# A helical minibinder against a Thalassobacter glyoxalase

The starting design was an 86-residue minibinder whose helix 4 lay across the strands of a glyoxalase from Thalassobacter. Helix 1 ran alongside, touching the target around Met38 and from Ile94 to Gln101, while helix 3 met the target loop around Thr40. All structures were computed, and the outcomes reflect ratings of those modelled interfaces, not measurements.

Target sequence: MTFIPGTILWTELMTSDPHAAAAYYNRTAGWTVEEVDMGTGPYHVARIGDTMVAGIMGMPEGMEDVEPYWLSYIGVQDVDATAAEAEAAGATIIQPPFEVQGVGRMTILKDPFGAQIAYMTPSG

Starting binder: GASRANESLSEFLKRFRKENKDALQEMLKKYYAAENGGEGAEKEAEKVDVSEMTDEEFLEMLRMIKRLGPLAYPALKFAMAMSRLQ

A model of the two together, with the target as the first chain:
Amino acid sequence: MTFIPGTILWTELMTSDPHAAAAYYNRTAGWTVEEVDMGTGPYHVARIGDTMVAGIMGMPEGMEDVEPYWLSYIGVQDVDATAAEAEAAGATIIQPPFEVQGVGRMTILKDPFGAQIAYMTPSG
Amino acid sequence: GASRANESLSEFLKRFRKENKDALQEMLKKYYAAENGGEGAEKEAEKVDVSEMTDEEFLEMLRMIKRLGPLAYPALKFAMAMSRLQ
């Protein structure tokens, strides 16, 4: 996958009511959603035409009291190098880099300012 | 990973386990470390071969992994969804 390093490649919303959120963003942003059946409960992939723009999912079980939030993924050329640089600059690694075949390699951290962010290197 | 037009849910779950065994084994190890204070996590994870699980065992493991926290689980769900759509 070709991409512009440093841009946000994906974002996903965790919310207590993903169906209502899908309807809300359809009304406000024109997103149409496709539910992806993975046996784990729905993951909504939002689109504008043929372009995938975001994900919407429910809160993990046991985390119903957590405020809804977005997790964005910054595209980088080498997520392992980026994770090391981020940690040296004061970030906390939440999830060390891991790879999913055909999708990419990603890491999740808390930046030095307290915000959650992911980085990824897309496959291919 | 080739395109999987008309892939059933069961075929997807088996493929995902086989293609991503190492990542899933590492997440399982992290789960055991969080549950047991770190000791024996590798030994507990090694008792389980994720690629050989039934679909039901795999889905149950994913429910347990939710406890890794609100950030790692969404990233896994994103990656699974993208893999499913390929």
């Amino acid at each position: 996958m070709t991409f512009i390093p440093g841009t946000i490649l994906w974002t996903e919303l965790m919310t207590s009511d993903p169906h209502a959120a899908a309807a809300y963003y359809n009304r406000t942003a024109g997103w149409t959603v496709e539910e992806v059946d993975m046996g784990t409960g729905p993951y909504h992939v939002a689109r504008i035409g043929d372009t995938m723009v975001a994900g919407i999912m429910g809160m993990p079980e046991g985390m119903e009291d957590v405020e809804p939030y977005w997790l964005s993924y910054i595209g980088v050329q080498d997520v392992d190098a980026t994770a090391a640089e981020a940690e040296a600059a004061g970030a906390t690694i939440i999830q060390p880099p891991f790879e999913v075949q055909g999708v990419g390699r990603m890491t999740i951290l808390k930046d030095p300012f307290g915000a959650q962010i992911a980085y990824m290197t897309p496959s291919g | 990973g080739a395109s999987r037009a008309n892939e059933s849910l069961s075929e997807f779950l088996k493929r995902f386990r086989k293609e991503n065994k190492d990542a899933l084994q590492e997440m399982l190890k992290k789960y055991y470390a969080a549950e047991n204070g770190g000791e024996g996590a590798e030994k507990e994870a090694e008792k389980v071969d994720v690629s050989e699980m039934t679909d039901e065992e795999f889905l149950e493991m994913l429910r347990m992994i939710k406890r890794l926290g609100p950030l790692a689980y969404p990233a896994l769900k994103f990656a699974m969804a993208m893999s499913r759509l390929q």

Each mutant carried one binder edit and was compared with the current lead, the best design up to that point.

## Along helix 4

Arg84→Gln brought a large predicted loss. Near the end of helix 4, the arginine had rested against target Val36 and hydrogen-bonded to the backbone of target Asp37. The mutant could not be placed reliably, perhaps because the shorter, neutral glutamine could not maintain that bond.

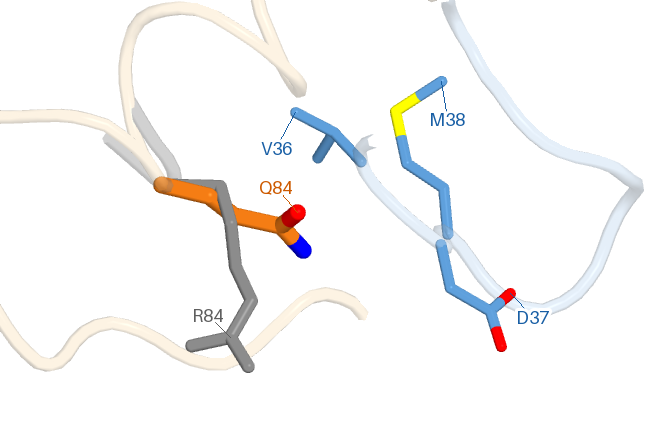
Arg84→Gln beside target Val36, Asp37 and Met38, with the old side chain gray, the new one orange and target residues blue. Each close-up shows one of several predicted models, with close polar atoms joined by dashes; a bond that most other predictions lack is treated as absent in the text.

Lys77→Arg, in mid-helix, left predicted binding essentially unchanged. Like lysine, arginine touched target Met38, Tyr43 and Met57 and hydrogen-bonded to Thr40. Its added bonds to the target backbone at Gly41 and Pro42 earned no clear advantage, so lysine stayed.

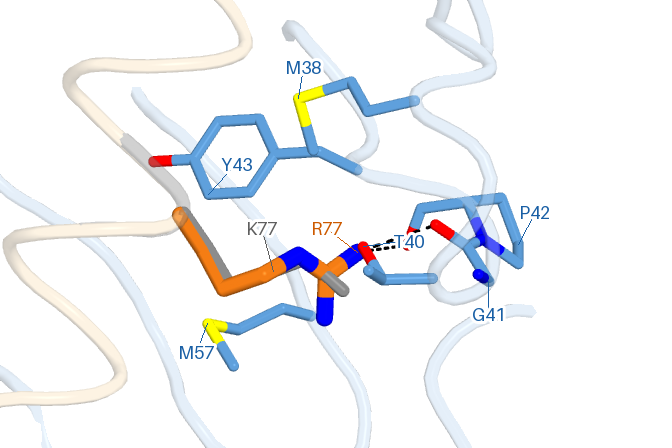
Lys77→Arg with target Met38, Thr40, Gly41, Pro42, Tyr43 and Met57.

With Phe78→Thr came a heavy predicted loss. The ring had nestled among target Trp10, Tyr73, Met106 and Met120. Small, polar threonine probably left this aromatic and methionine-rich pocket underfilled, and no dependable complex emerged.

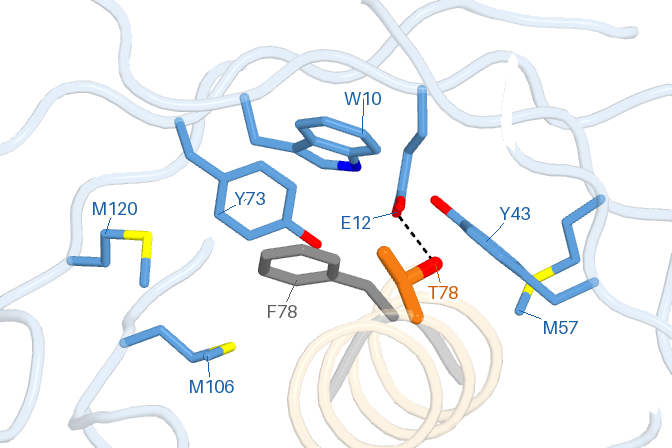
Phe78→Thr among target Trp10, Tyr73, Met106 and Met120.

## Along helix 1

Leu13→Phe produced a steep predicted loss. Leucine had only grazed target Met38, so its contacts do little to explain the mutant's uncertain placement. The larger ring may have disturbed the binder's own packing.

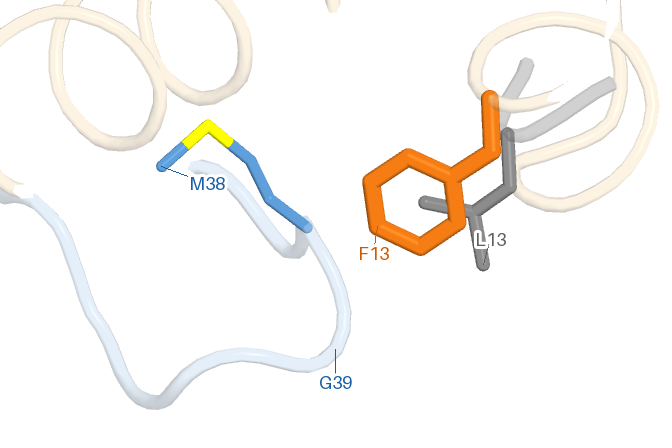
Leu13→Phe, overlaid on the earlier pose, near target Met38 and Gly39.

A large predicted loss followed Asn20→Ile. Asparagine had leaned on target Val100 while hydrogen-bonding to the backbone of target Gln101. An isoleucine side chain cannot make that bond, which may be why the model found no convincing arrangement.

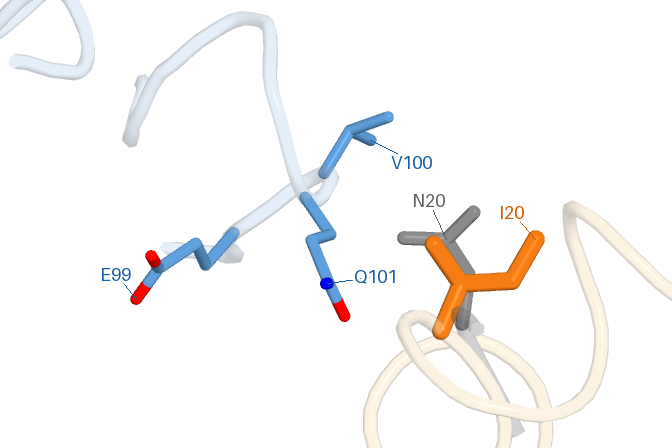
Asn20→Ile, overlaid on the earlier pose, beside target Val100 and Gln101.

Met27→Lys gave a severe predicted loss. Methionine had covered target Phe98, whereas the mutant had no trustworthy position on the target. Lysine is similarly long and flexible, but its charged tip was probably costly to shield from water.

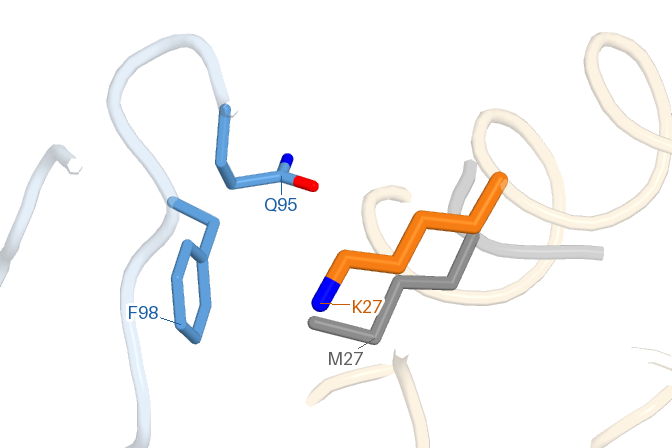
Met27→Lys, overlaid on the earlier pose, near target Gln95 and Phe98.

## The strand surface and its borders

Phe78→Arg registered a large predicted loss. Arginine has the bulk that threonine lacked, yet it too failed to give a reliable complex. The pocket lined by target Trp10 and Met106 seemed to need nonpolar character as well as volume.

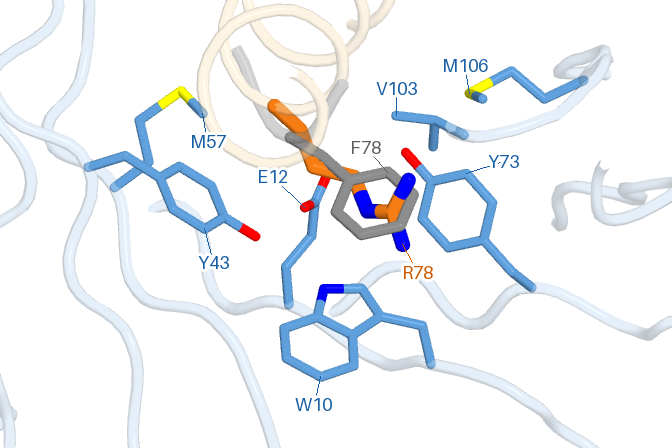
Phe78→Arg among target Trp10, Glu12, Tyr73 and Met106.

Leu71→Phe, in the loop before helix 4, made little predicted difference and was not kept. The ring retained contact with target Ile94 and Gln116 and exchanged Ile108 for Tyr69, while binder Lys30 lost its hydrogen bond to target Gln95. This site apparently accommodated either hydrophobic shape.

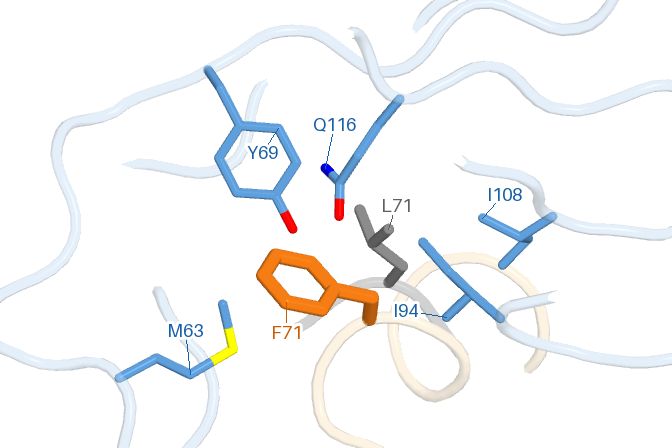
Leu71→Phe with target Tyr69, Ile94, Ile108 and Gln116.

For Asn20→Ala in helix 1, the result was a sharp predicted loss, with placement uncertain. Alanine could hardly have crowded target Val100, so its failure alongside isoleucine pointed toward the missing bond to the target Gln101 backbone.

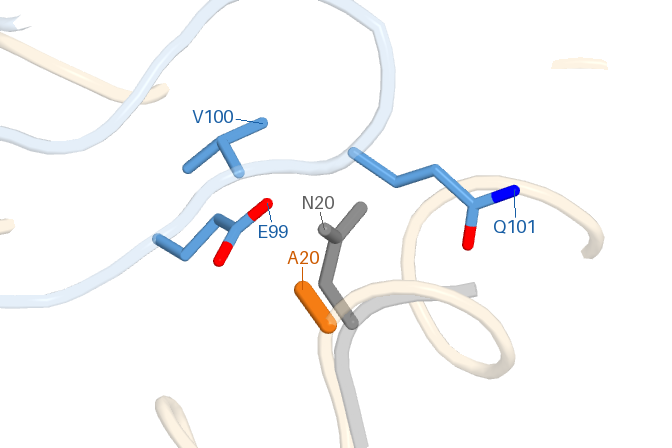
Asn20→Ala, overlaid on the earlier pose, beside target Val100 and Gln101.

Ala75→Gln incurred a major predicted loss. On helix 4, the alanine methyl had faced target Tyr73, Phe98 and Ile108. The mutant yielded no credible complex, plausibly because a long side chain ending in a polar amide suited this hydrophobic recess poorly.

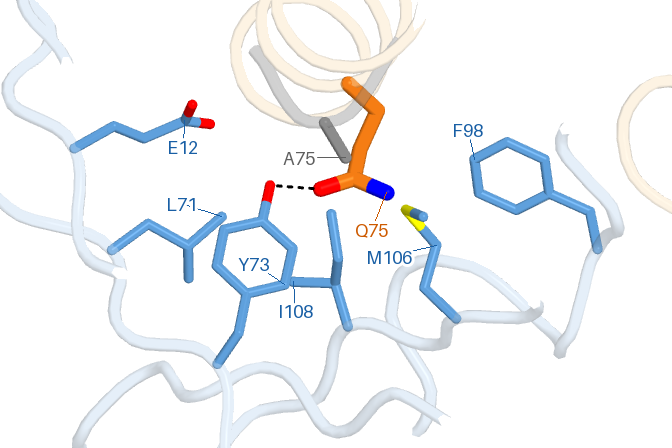
Ala75→Gln among target Tyr73, Phe98, Met106 and Ile108.

## Helix 3 and the neighboring helices

Lys66→Glu delivered a large predicted gain and became the current lead. On helix 3, lysine had only brushed target Pro60, Glu61 and Met63, whereas glutamate settled against Pro60. Binder Pro74 gained contact with target Leu71, although binder Lys30, Lys77 and Ala81 each gave up an interaction. Closer seating against the target loop may have helped, but these shifts do not explain so large a gain, particularly with acidic Glu61 nearby.

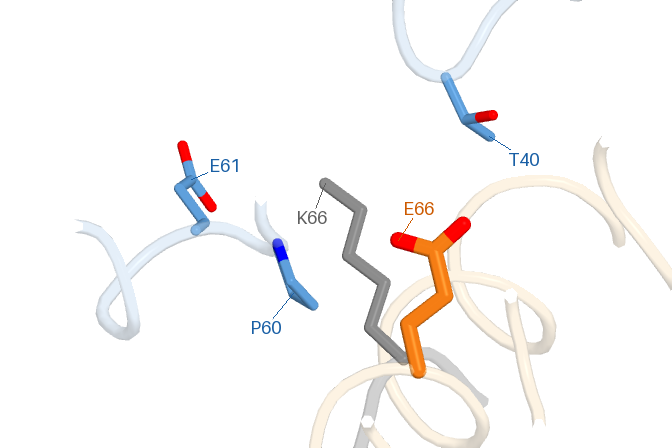
Lys66→Glu near target Thr40, Pro60 and Glu61.

Asn20→Trp caused a large predicted loss against the new lead. The ring touched target Phe98 and Val100, but the bond to the Gln101 backbone vanished. Binder Phe16 also lost target Val100, and contacts along helix 4 rearranged. Added hydrophobic surface apparently could not replace a bond that isoleucine and alanine had also been unable to make.

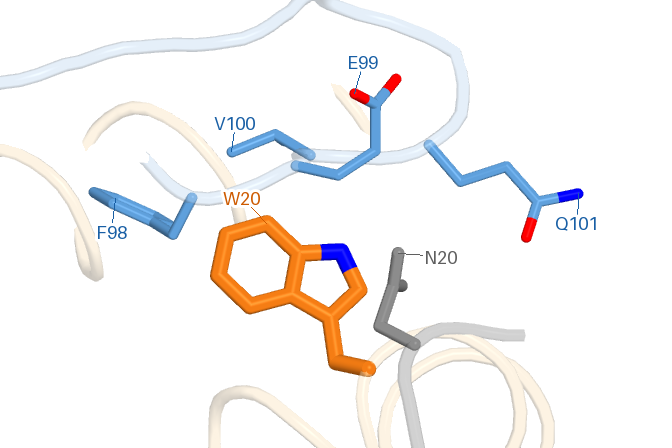
Asn20→Trp beside target Phe98, Val100 and Gln101.

Ala75→Val earned a clear predicted gain and was carried forward with Glu66. Valine kept contact with target Tyr73, Phe98 and Ile108 and reached Met106, although a backbone hydrogen bond to that tyrosine disappeared. Binder Lys30 regained its bond to target Gln95, and binder Glu66 bonded to the target Glu61 backbone, bringing like charges close. The recess probably had spare room that a compact hydrocarbon could fill and glutamine could not use.

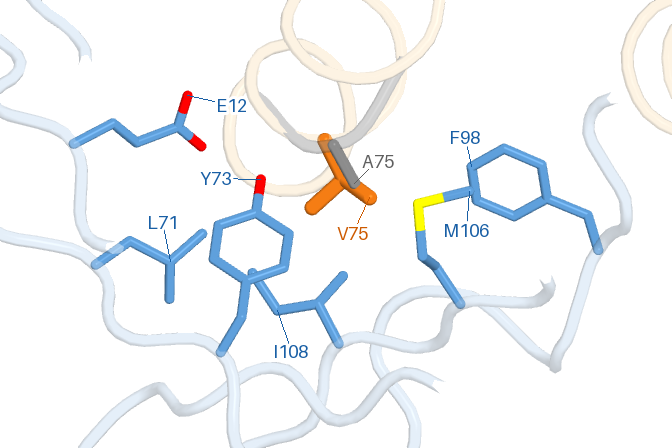
Ala75→Val among target Tyr73, Phe98, Met106 and Ile108.

Phe78→Val led to a large predicted loss and an unresolved placement. In the current lead, the ring spanned target Trp10, Tyr43, Tyr73, Met106 and Met120. Valine is nonpolar but much smaller, so together with threonine and arginine it suggested that neither hydrophobicity nor size was enough alone.

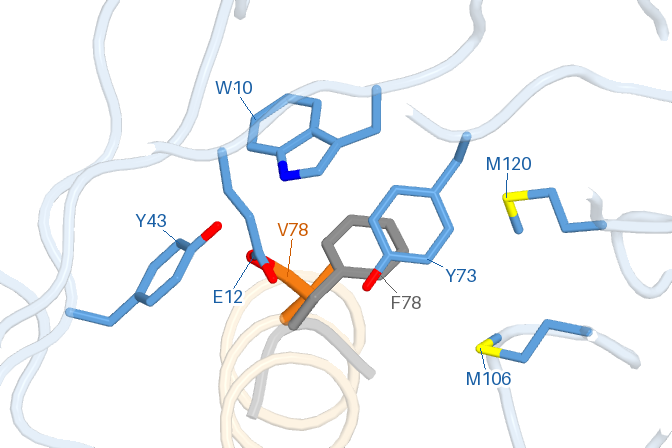
Phe78→Val among target Trp10, Tyr43, Tyr73, Met106 and Met120.

## Around the rim

Lys30→Arg in helix 1 was about neutral in the prediction, and lysine was retained. Arginine preserved the hydrogen bond to the target Ile94 backbone but traded the bond to Gln95 for contact with Pro96. Binder Lys77 meanwhile gained a bond to target Thr40. Either long, basic side chain seemed able to serve this edge.

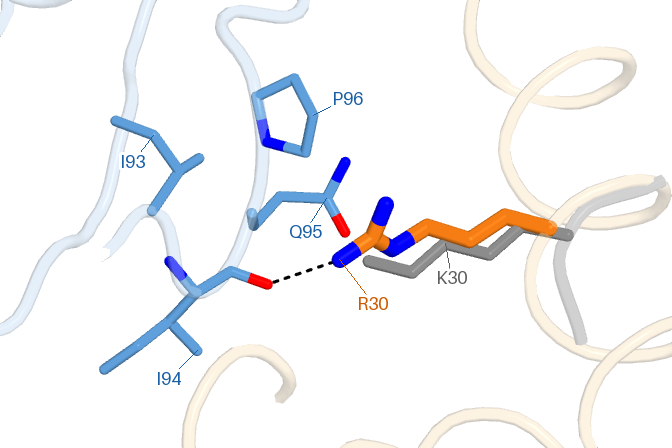
Lys30→Arg beside target Ile94, Gln95 and Pro96.

Arg4→His had no appreciable predicted effect and was set aside. Neither residue, in the loop near the binder's N-terminus, made lasting contact with the target, so there was little interface chemistry to change.

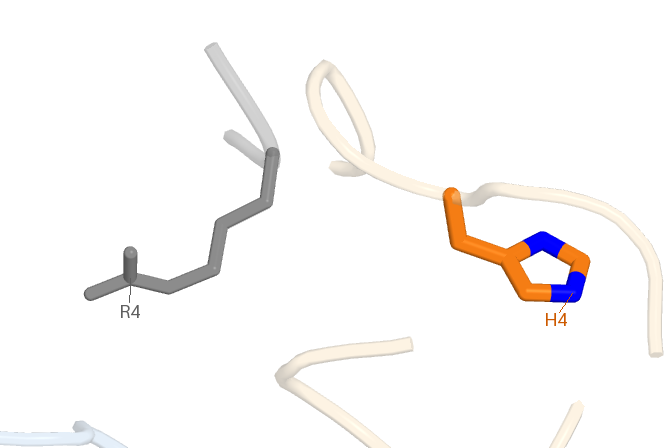
Arg4→His, with the old binder overlaid on the new pose and no target residue near enough to draw.

Pro70→Glu resulted in a substantial predicted loss. In the loop before helix 4, proline had lain against target Pro60 and Met63, while glutamate made no persistent contact. Binder Leu71 gained target Ile108, but binder Lys30 and Glu66 each lost an interaction. Proline probably supplied both a nonpolar surface and a stiffer loop.

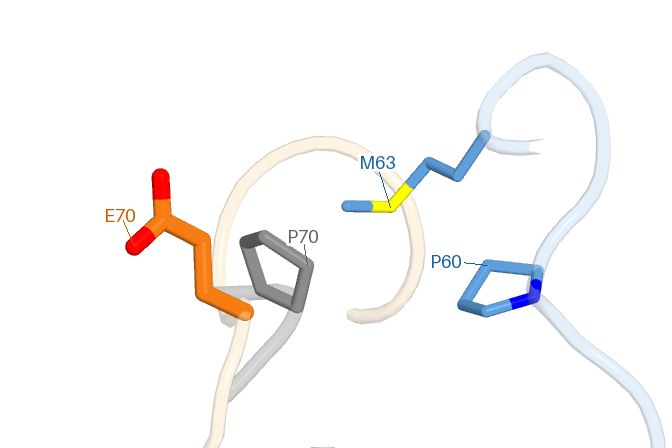
Pro70→Glu near target Pro60 and Met63.

Ala81→Ser, despite adding only a hydroxyl, gave a large predicted loss. This helix 4 alanine had been tucked among target Val36, Met38 and Tyr43, and the mutant could not be positioned with confidence. Burying a polar group there was probably unfavorable, and serine also supports helices less well.

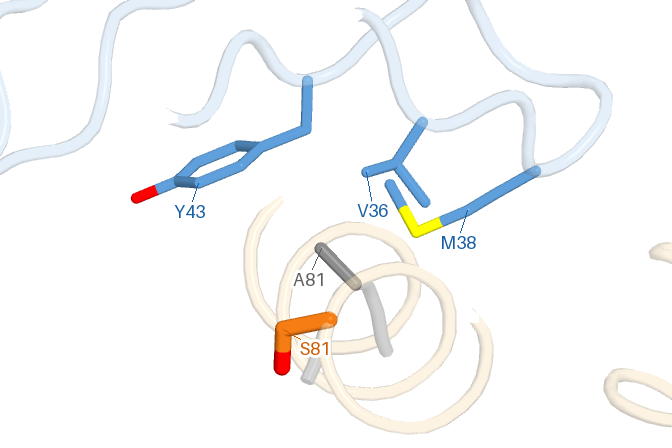
Ala81→Ser, overlaid on the earlier pose, among target Val36, Met38 and Tyr43.

Predicted binding held roughly level after Glu66→Gln, so glutamate remained. Glutamine kept the contacts with target Pro60 and Glu61 and the bond to the Glu61 backbone, without the clash of like charges. Binder Lys77 regained target Tyr43. The earlier gain therefore probably came from replacing lysine with a shorter polar residue, and did not require a negative charge.

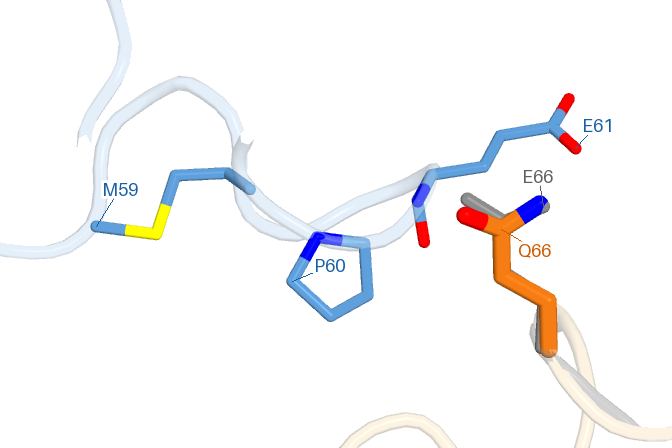
Glu66→Gln beside target Met59, Pro60 and Glu61.

## What the target wants from a binder

The best design carried Lys66→Glu + Ala75→Val, a large predicted gain over the start, and its interface was modelled with confidence.

Final binder: GASRANESLSEFLKRFRKENKDALQEMLKKYYAAENGGEGAEKEAEKVDVSEMTDEEFLEMLRMIERLGPLAYPVLKFAMAMSRLQ

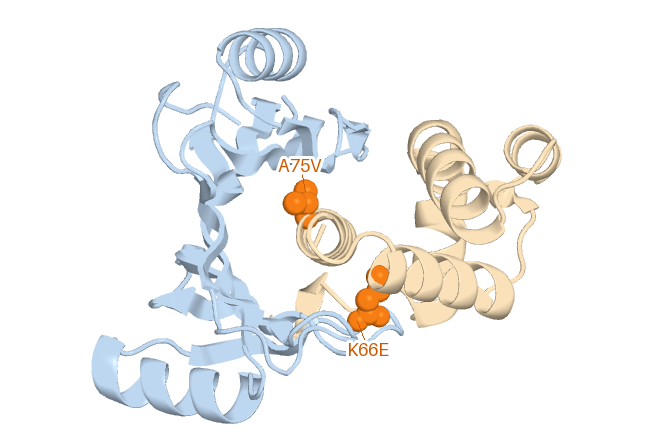
The whole final complex, with the target pale blue, the binder pale orange and the side chains that differ from the start as orange spheres.

The predictions favored a helix 4 whose nonpolar side chains were sized to their sites. That meant a large aromatic ring at binder position 78 against target Trp10 and Tyr73, valine at 75 beside target Phe98 and Ile108, and alanine at 81 against target Val36 and Met38. Binder Met27 and Pro70 extended this nonpolar surface, and position 71 accepted leucine or phenylalanine.

Around that core, the models favored side chains that could hydrogen-bond to the target's backbone: binder Asn20 to Gln101, Arg84 to Asp37, and glutamate or glutamine at 66 to Glu61. Lysine and arginine served about equally at binder positions 30 and 77, where rearranged or extra bonds brought no clear predicted gain.

The predictions argued against shrinking binder Phe78, enlarging Leu13 to phenylalanine, keeping lysine at 66, shortening Arg84 or swapping Asn20 for a hydrophobic residue. They also disfavored every polar or charged replacement tried at binder positions 27, 70, 75, 78 and 81.